The target is a DUF222 domain-containing protein from Corynebacterium sp. CNJ-954.

Target sequence: MSDHYDELLEQVIRRVDSSGSLGKAEIAALSFWKRLNANTRWASALLVRPDAEVHAVTARVVAAARDRSVPTPDAASAALELLAVLPGFKARGPLASAVLLAAAPDRMAVYDRRARAGLARIDCPLVGTSRVYVRYITLVETLADQVNARGYQWTARDVDKALYWLGG

Starting minibinder sequence: SEEEIEEILKFAKEKLEKIKEIIKKEKSPEILGDLILKSYVEVIFKARKSFSSSPEEAEEAKDRIIDLYPKVFLELLNEIDEN

Computed backbone of the complex, before any changes:
């Protein structure tokens, strides 16, 4: 996997760790890191919101994503529900998963079409669109547990990178 | 055409240079987010308009436009964090 601009993701992670939230700058950075160029309606809609409002919403998202009193799929589900009030996040696609990764980098993973293809390649297909991220992160955690039972120390992020590579 | 794509890339680069100047003075994440998203929307709109009859060229232009942003954005985020 190309590490091109992974430093951008790391910078966002550090900023979220420090502030506990994401503003418009952090969301934009994640969109460029993921190369999301299909349409700009989400960006136009986000622009008209005060940055303080974006931070207030994402502060709750970050807290939900980091809630260690619940399993990762439940934390992800709660975080995504909270995030859905912002423009572009109802579909719960790759940008939403990037926000979750930035919020809780030690437990979350990135979801995209390449990672989905990677799952199909290892006979663990993610079929349909209902609760896609929740089903995805559940599979990713299961795969990480299987790998780690063999003596490795993989995170969910390590699994998603491997799936991304396999799906290309 | 390649010449038309290069013209749009020049337009984008000029906007990004102006943003760099503002951020070096203001050092505000809010201003960065607003300026970057506004720049991106404006440049993508210009590309769609210029290549409305050629979807392949519009997609190439959009790919090349978005390639300009990660490095500049990282530099600007680092500039803000250093203060």

All structures and binding effects described here are model predictions, not experimental findings.

The first step is I36F, in the binder's second helix, and predicted binding is essentially unchanged. Both isoleucine and phenylalanine rest against target F32, so the ring finds no new partner. Small contact gains elsewhere come with losses at target Q11, and the starting design remains the running best.

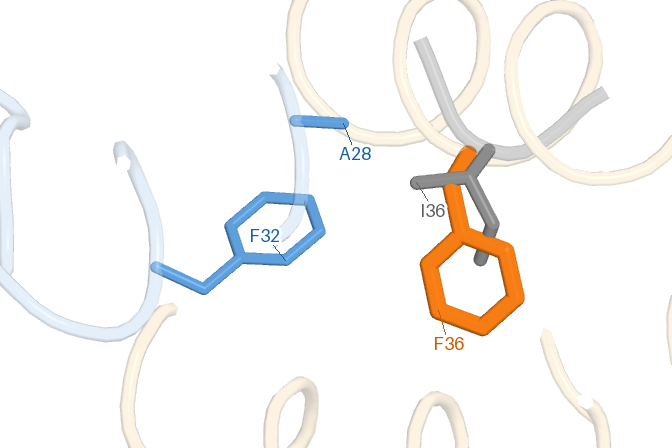
I36F beside target A28 and F32, with the old side chain gray, the new one orange and target residues blue. Here and below, any dashes link polar atoms that lie close in one sampled model; the text goes by what most predictions agree on, which may be fewer bonds.

L32Y, in the same helix, probably leaves the binder holding the target far less tightly. Neither side chain makes a lasting target contact, although binder V41 loses touch with target A43. The contacts do not explain so large an effect. Leucine stays.

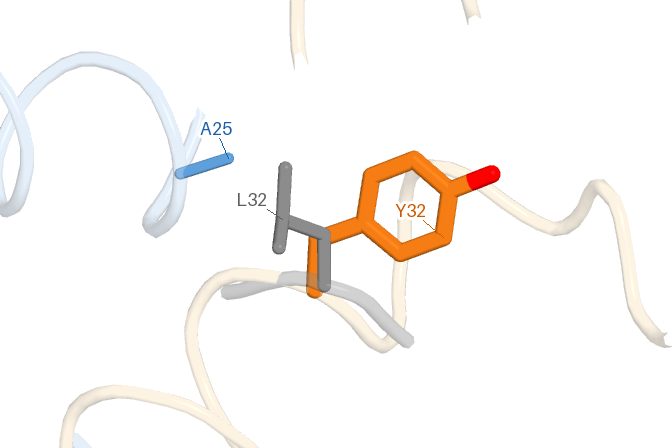
L32Y near target A25.

With E30L and I44V together, both in the second helix, computed affinity falls relative to the running best. Binder E30 lies against target D51, a like charge, and leucine removes that repulsion but only grazes D51. Valine at 44 still meets target T40, while binder Y40 loses its hydrogen bond to the backbone of target L36. Neither substitution can be blamed alone, and both are dropped.

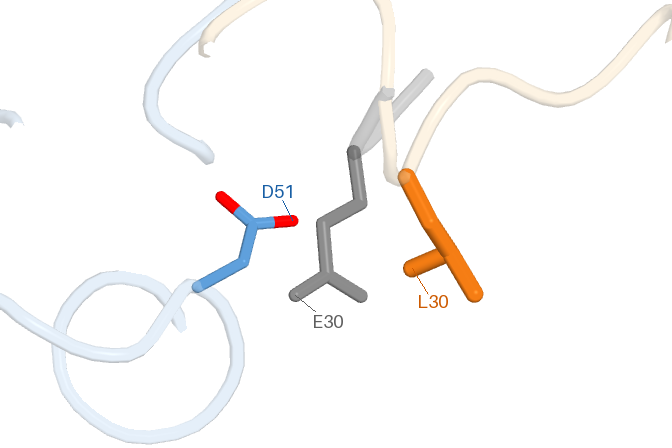
E30L near target D51.

The model suggests that F73H, in the third helix, enhances recognition of the target. The binder's phenylalanine lies against target A25, A28, A29 and F32. Histidine keeps these contacts and adds a hydrogen bond to the backbone of A25, so the likely benefit is a compact ring that can both pack and donate a hydrogen bond. Binder L32 also reaches target A25, and binder P70 reaches target F32. This variant becomes the running best.

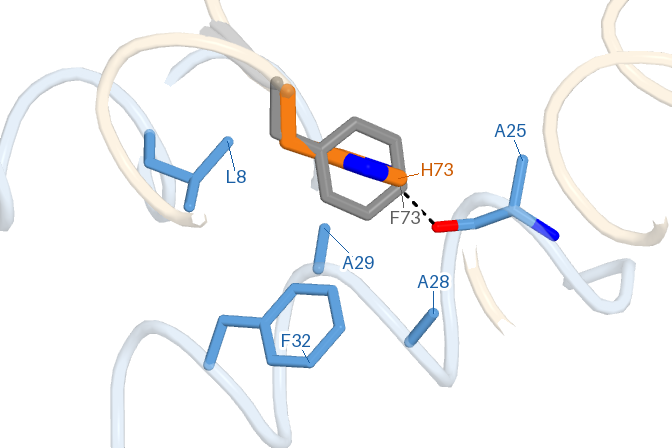
F73H among target L8, A25, A28, A29 and F32.

Combining I66Y and H73F in the third helix gives a looser predicted grip than before. Like isoleucine, tyrosine at 66 touches target F32 and R35, and it adds hydrogen bonds with target Y5 and L36. Restoring phenylalanine at 73, however, gives up the bond to target A25. The previous step suggests that this reversal contributes to the decline, leaving the tyrosine's own effect uncertain. Neither is kept.

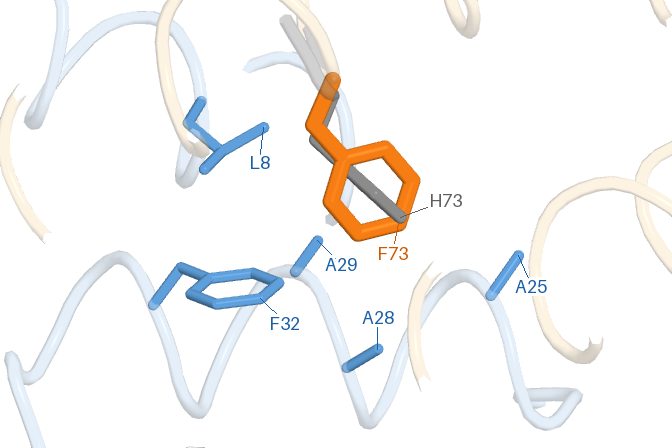
H73F among target L8, A25, A28, A29 and F32.

For modelled binding, the pair E30K and K71T is very harmful. Lysine at binder position 30 might be expected to attract target D51, but it forms no stable contact, and position 71, in the third helix, has none before or after. The binder shifts its pose, losing contacts with target Y5, T40 and A43. Which substitution drives the shift is unclear, and both are discarded.

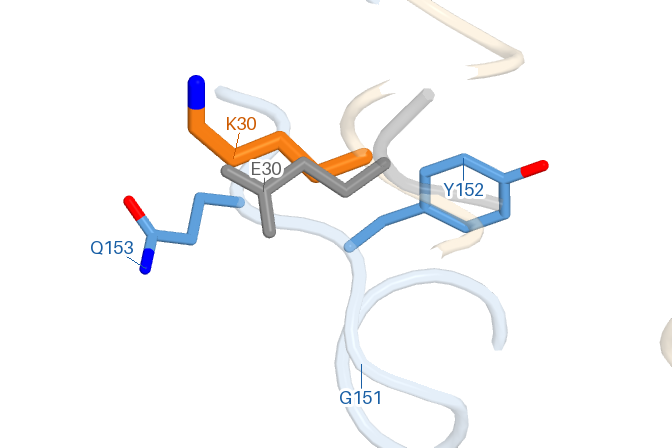
E30K with target G151, Y152 and Q153, the old binder superimposed on the new pose.

After L77Q, predicted binding is greatly reduced. Binder L77, in the third helix, nestles against target Q11 and R15, and with glutamine the model cannot place the binder reliably. Although those target residues have polar tips, their side chains begin with nonpolar carbons, which plausibly suit leucine better than an amide. L77 is retained.

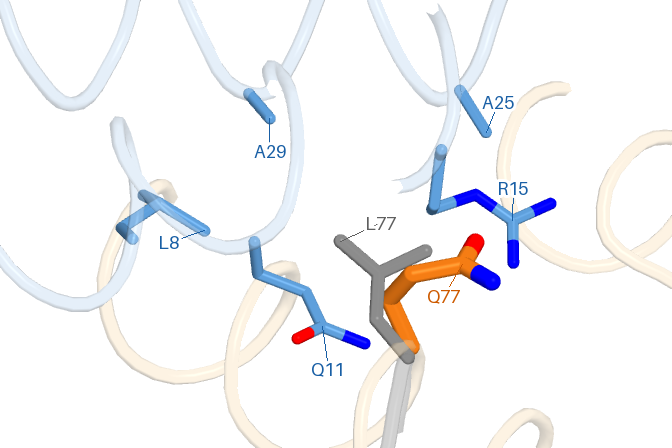
L77Q superimposed on the earlier design's pose, with target L8, Q11, R15, A25 and A29.

Together, E30H and H73W probably leave the binder attached much less tightly. Histidine at 30 replaces the charge conflict with a hydrogen bond to target D51. Tryptophan at 73 keeps the bond to target A25 and reaches target L8 and V12, but leaves A28 and F32. Binder L37 and R48 also lose contacts. The larger ring may disturb how the helices sit, though its effect cannot be separated from that of E30H. The running best stands.

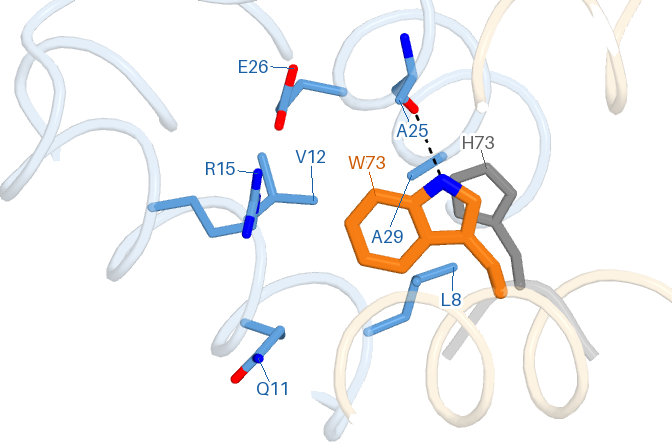
H73W among target L8, Q11, V12, R15, A25, E26 and A29.

For the variant with G33L and K71H, predicted affinity falls. Binder G33, in the second helix, only brushes target K24 and A25, whereas leucine presses against both and against L47. Histidine at 71 gains a contact with target H4. Meanwhile, target K24 switches its salt bridge from binder D34 to E30, and binder L32 leaves target A25. Leucine may crowd a close approach that glycine allows, but the pair leaves this unresolved. Neither carries forward.

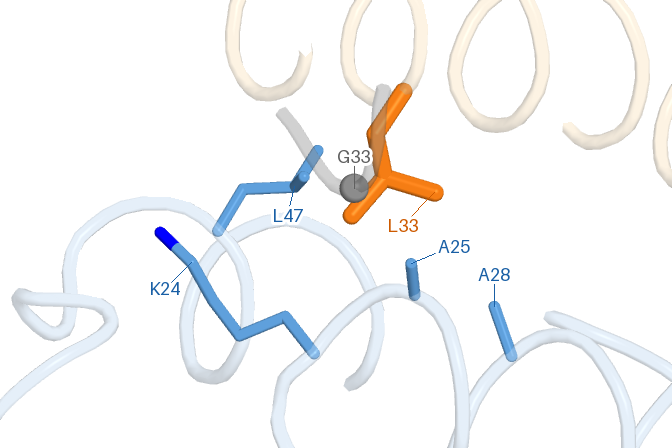
G33L beside target K24, A25, A28 and L47.

The model suggests that Y69K severely hinders recognition of the target. Binder Y69, in the third helix, rests on target F32, and the lysine variant has no dependable bound arrangement. A flexible, charged chain is presumably a poor replacement for a broad ring against this aromatic surface. Tyrosine stays.

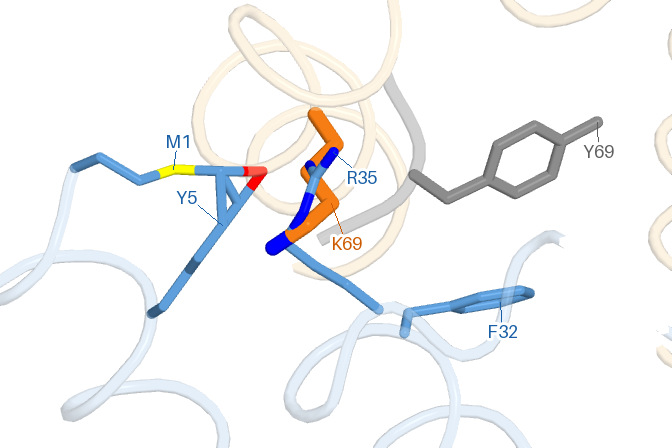
Y69K overlaid on the earlier design's pose, with target M1, Y5, F32 and R35.

With V41I and K62L, the computed grip is tighter than before. In the binder's second helix, valine at 41 touches target A43, and the longer isoleucine also reaches S44 and L47. In the third helix, lysine at 62 merely skims target N37 and A38, while leucine settles against A38. Binder L37 and Y40 gain contacts with target L46 and W42 respectively, although binder R48 loses its hydrogen bond to target T40. Broader nonpolar packing is a plausible explanation, with the credit belonging to the pair. Both join H73 in the new running best.

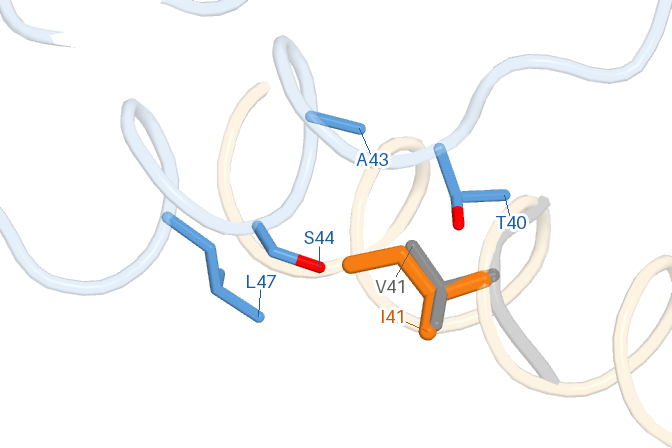
V41I beside target T40, A43, S44 and L47.

For predicted binding, P29A is inconsequential. In the running best, this position in the second helix makes only glancing contact with target R15 and A25, and alanine does the same. Binder D81 gains some packing against target R15, with no evident benefit. Proline is kept.

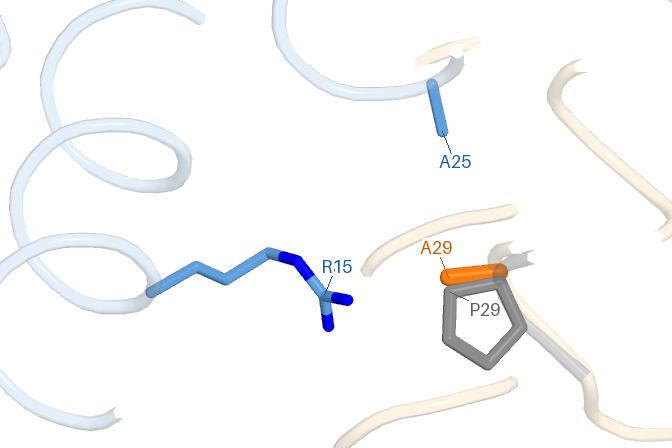
P29A near target R15 and A25.

Modelled binding after L77E is sharply reduced. Glutamate could in principle pair with target R15, yet no reliable pose emerges once leucine's packing on target Q11 and R15 is removed. Together with L77Q, this suggests that the position needs a nonpolar side chain. The running best is unchanged.

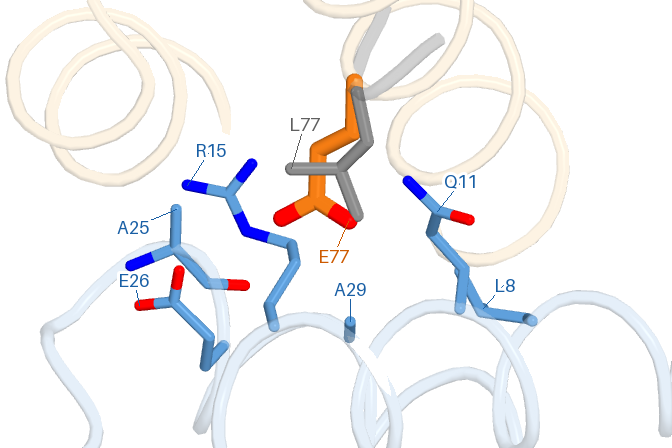
L77E superimposed on the earlier design's pose, with target L8, Q11, R15, A25, E26 and A29.

K15D combined with P29A probably leaves the binder holding on far less tightly, and the model finds no convincing complex. Because P29A alone makes little difference, suspicion falls on K15D. Binder K15 lies in the first helix and has no lasting target contact, so the interface offers no explanation. Aspartate favors helices less than lysine does and reverses the charge, which might unsettle the binder's own fold. Both are set aside.

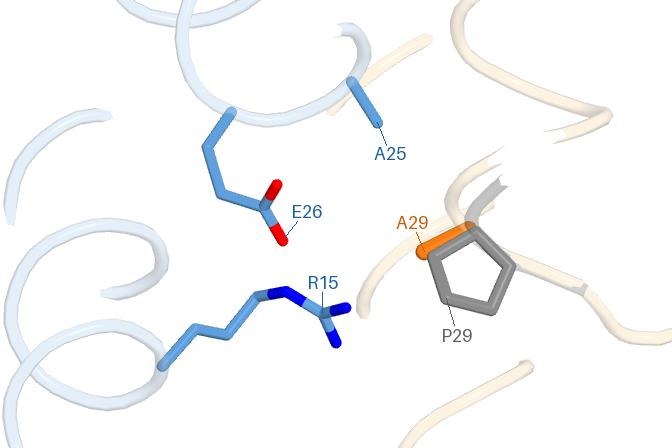
P29A from the K15D and P29A variant, overlaid on the earlier design's pose with target R15, A25 and E26.

For the Y69V variant, computed affinity falls steeply, again without a trustworthy pose. Valine is nonpolar but short, and probably cannot cover target F32 as tyrosine does. Since lysine also fares badly, the broad ring seems to be what matters. Y69 remains.

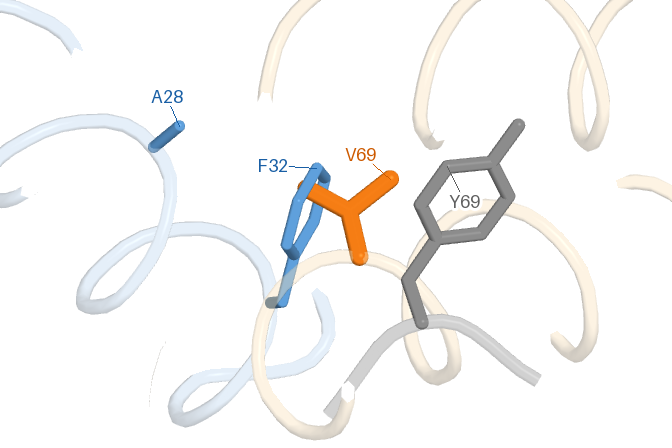
Y69V overlaid on the earlier design's pose, with target A28 and F32.

The model suggests that I66L has no appreciable effect on recognition. Binder I66 now touches target R35 and A38, and leucine keeps only the R35 contact. The position appears to tolerate this similarly sized nonpolar side chain, and the running best keeps isoleucine.

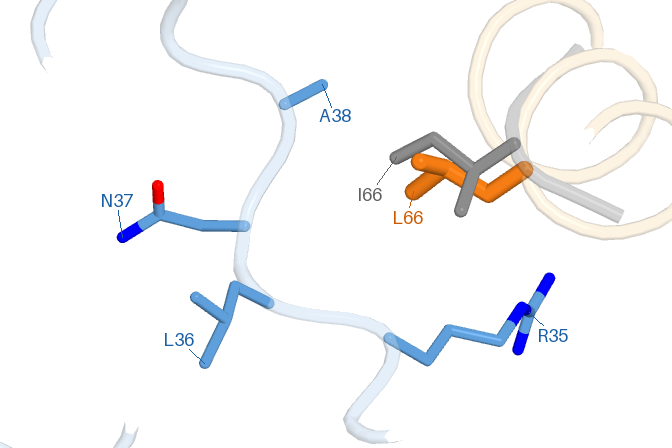
I66L beside target R35, L36, N37 and A38.

The best design overall carries V41I, K62L and F73H. It has a confidently modelled interface and is predicted to bind better than the starting design.

Final sequence: SEEEIEEILKFAKEKLEKIKEIIKKEKSPEILGDLILKSYIEVIFKARKSFSSSPEEAEEALDRIIDLYPKVHLELLNEIDEN

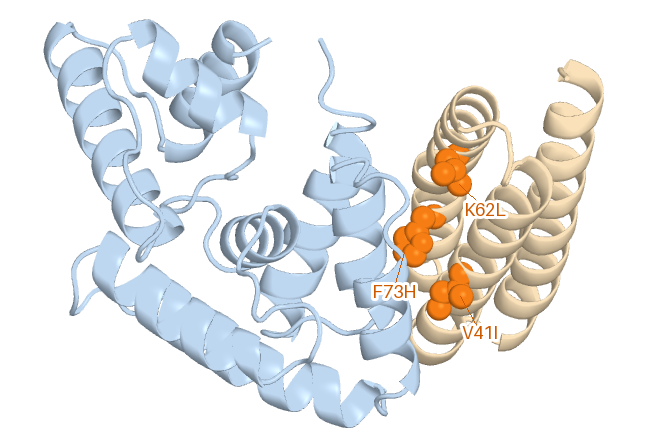
The whole final complex, with the target pale blue, the binder pale orange and side chains that differ from the start shown as orange spheres.

Against this target, the predictions favor a largely nonpolar face formed by the binder's second and third helices. They call for an aromatic ring at binder position 69 against target F32, leucine at 77 against target Q11 and R15, and histidine at 73, where a compact ring can hydrogen bond to the backbone of target A25. Isoleucine at 41 and leucine at 62 are favored as a pair, extending the packing across target A38, A43, S44 and L47. Binder L37, Y40 and L74 supply further packing, and binder D34, D67 and D81 form salt bridges with target K24, R35 and R15 respectively, though none of these is varied directly. Positions 29, 36 and 66 tolerate alanine, phenylalanine and leucine respectively, without gain.

The predictions disfavor polar or charged replacements at 77, loss of the ring at 69, and tyrosine at 32. They also argue for caution with aspartate at 15 and with added bulk at 33 or 73, each tried only alongside another substitution. Even the like-charge contact between binder E30 and target D51 is no easy opening, since every paired variant that replaces E30 is predicted to bind less well.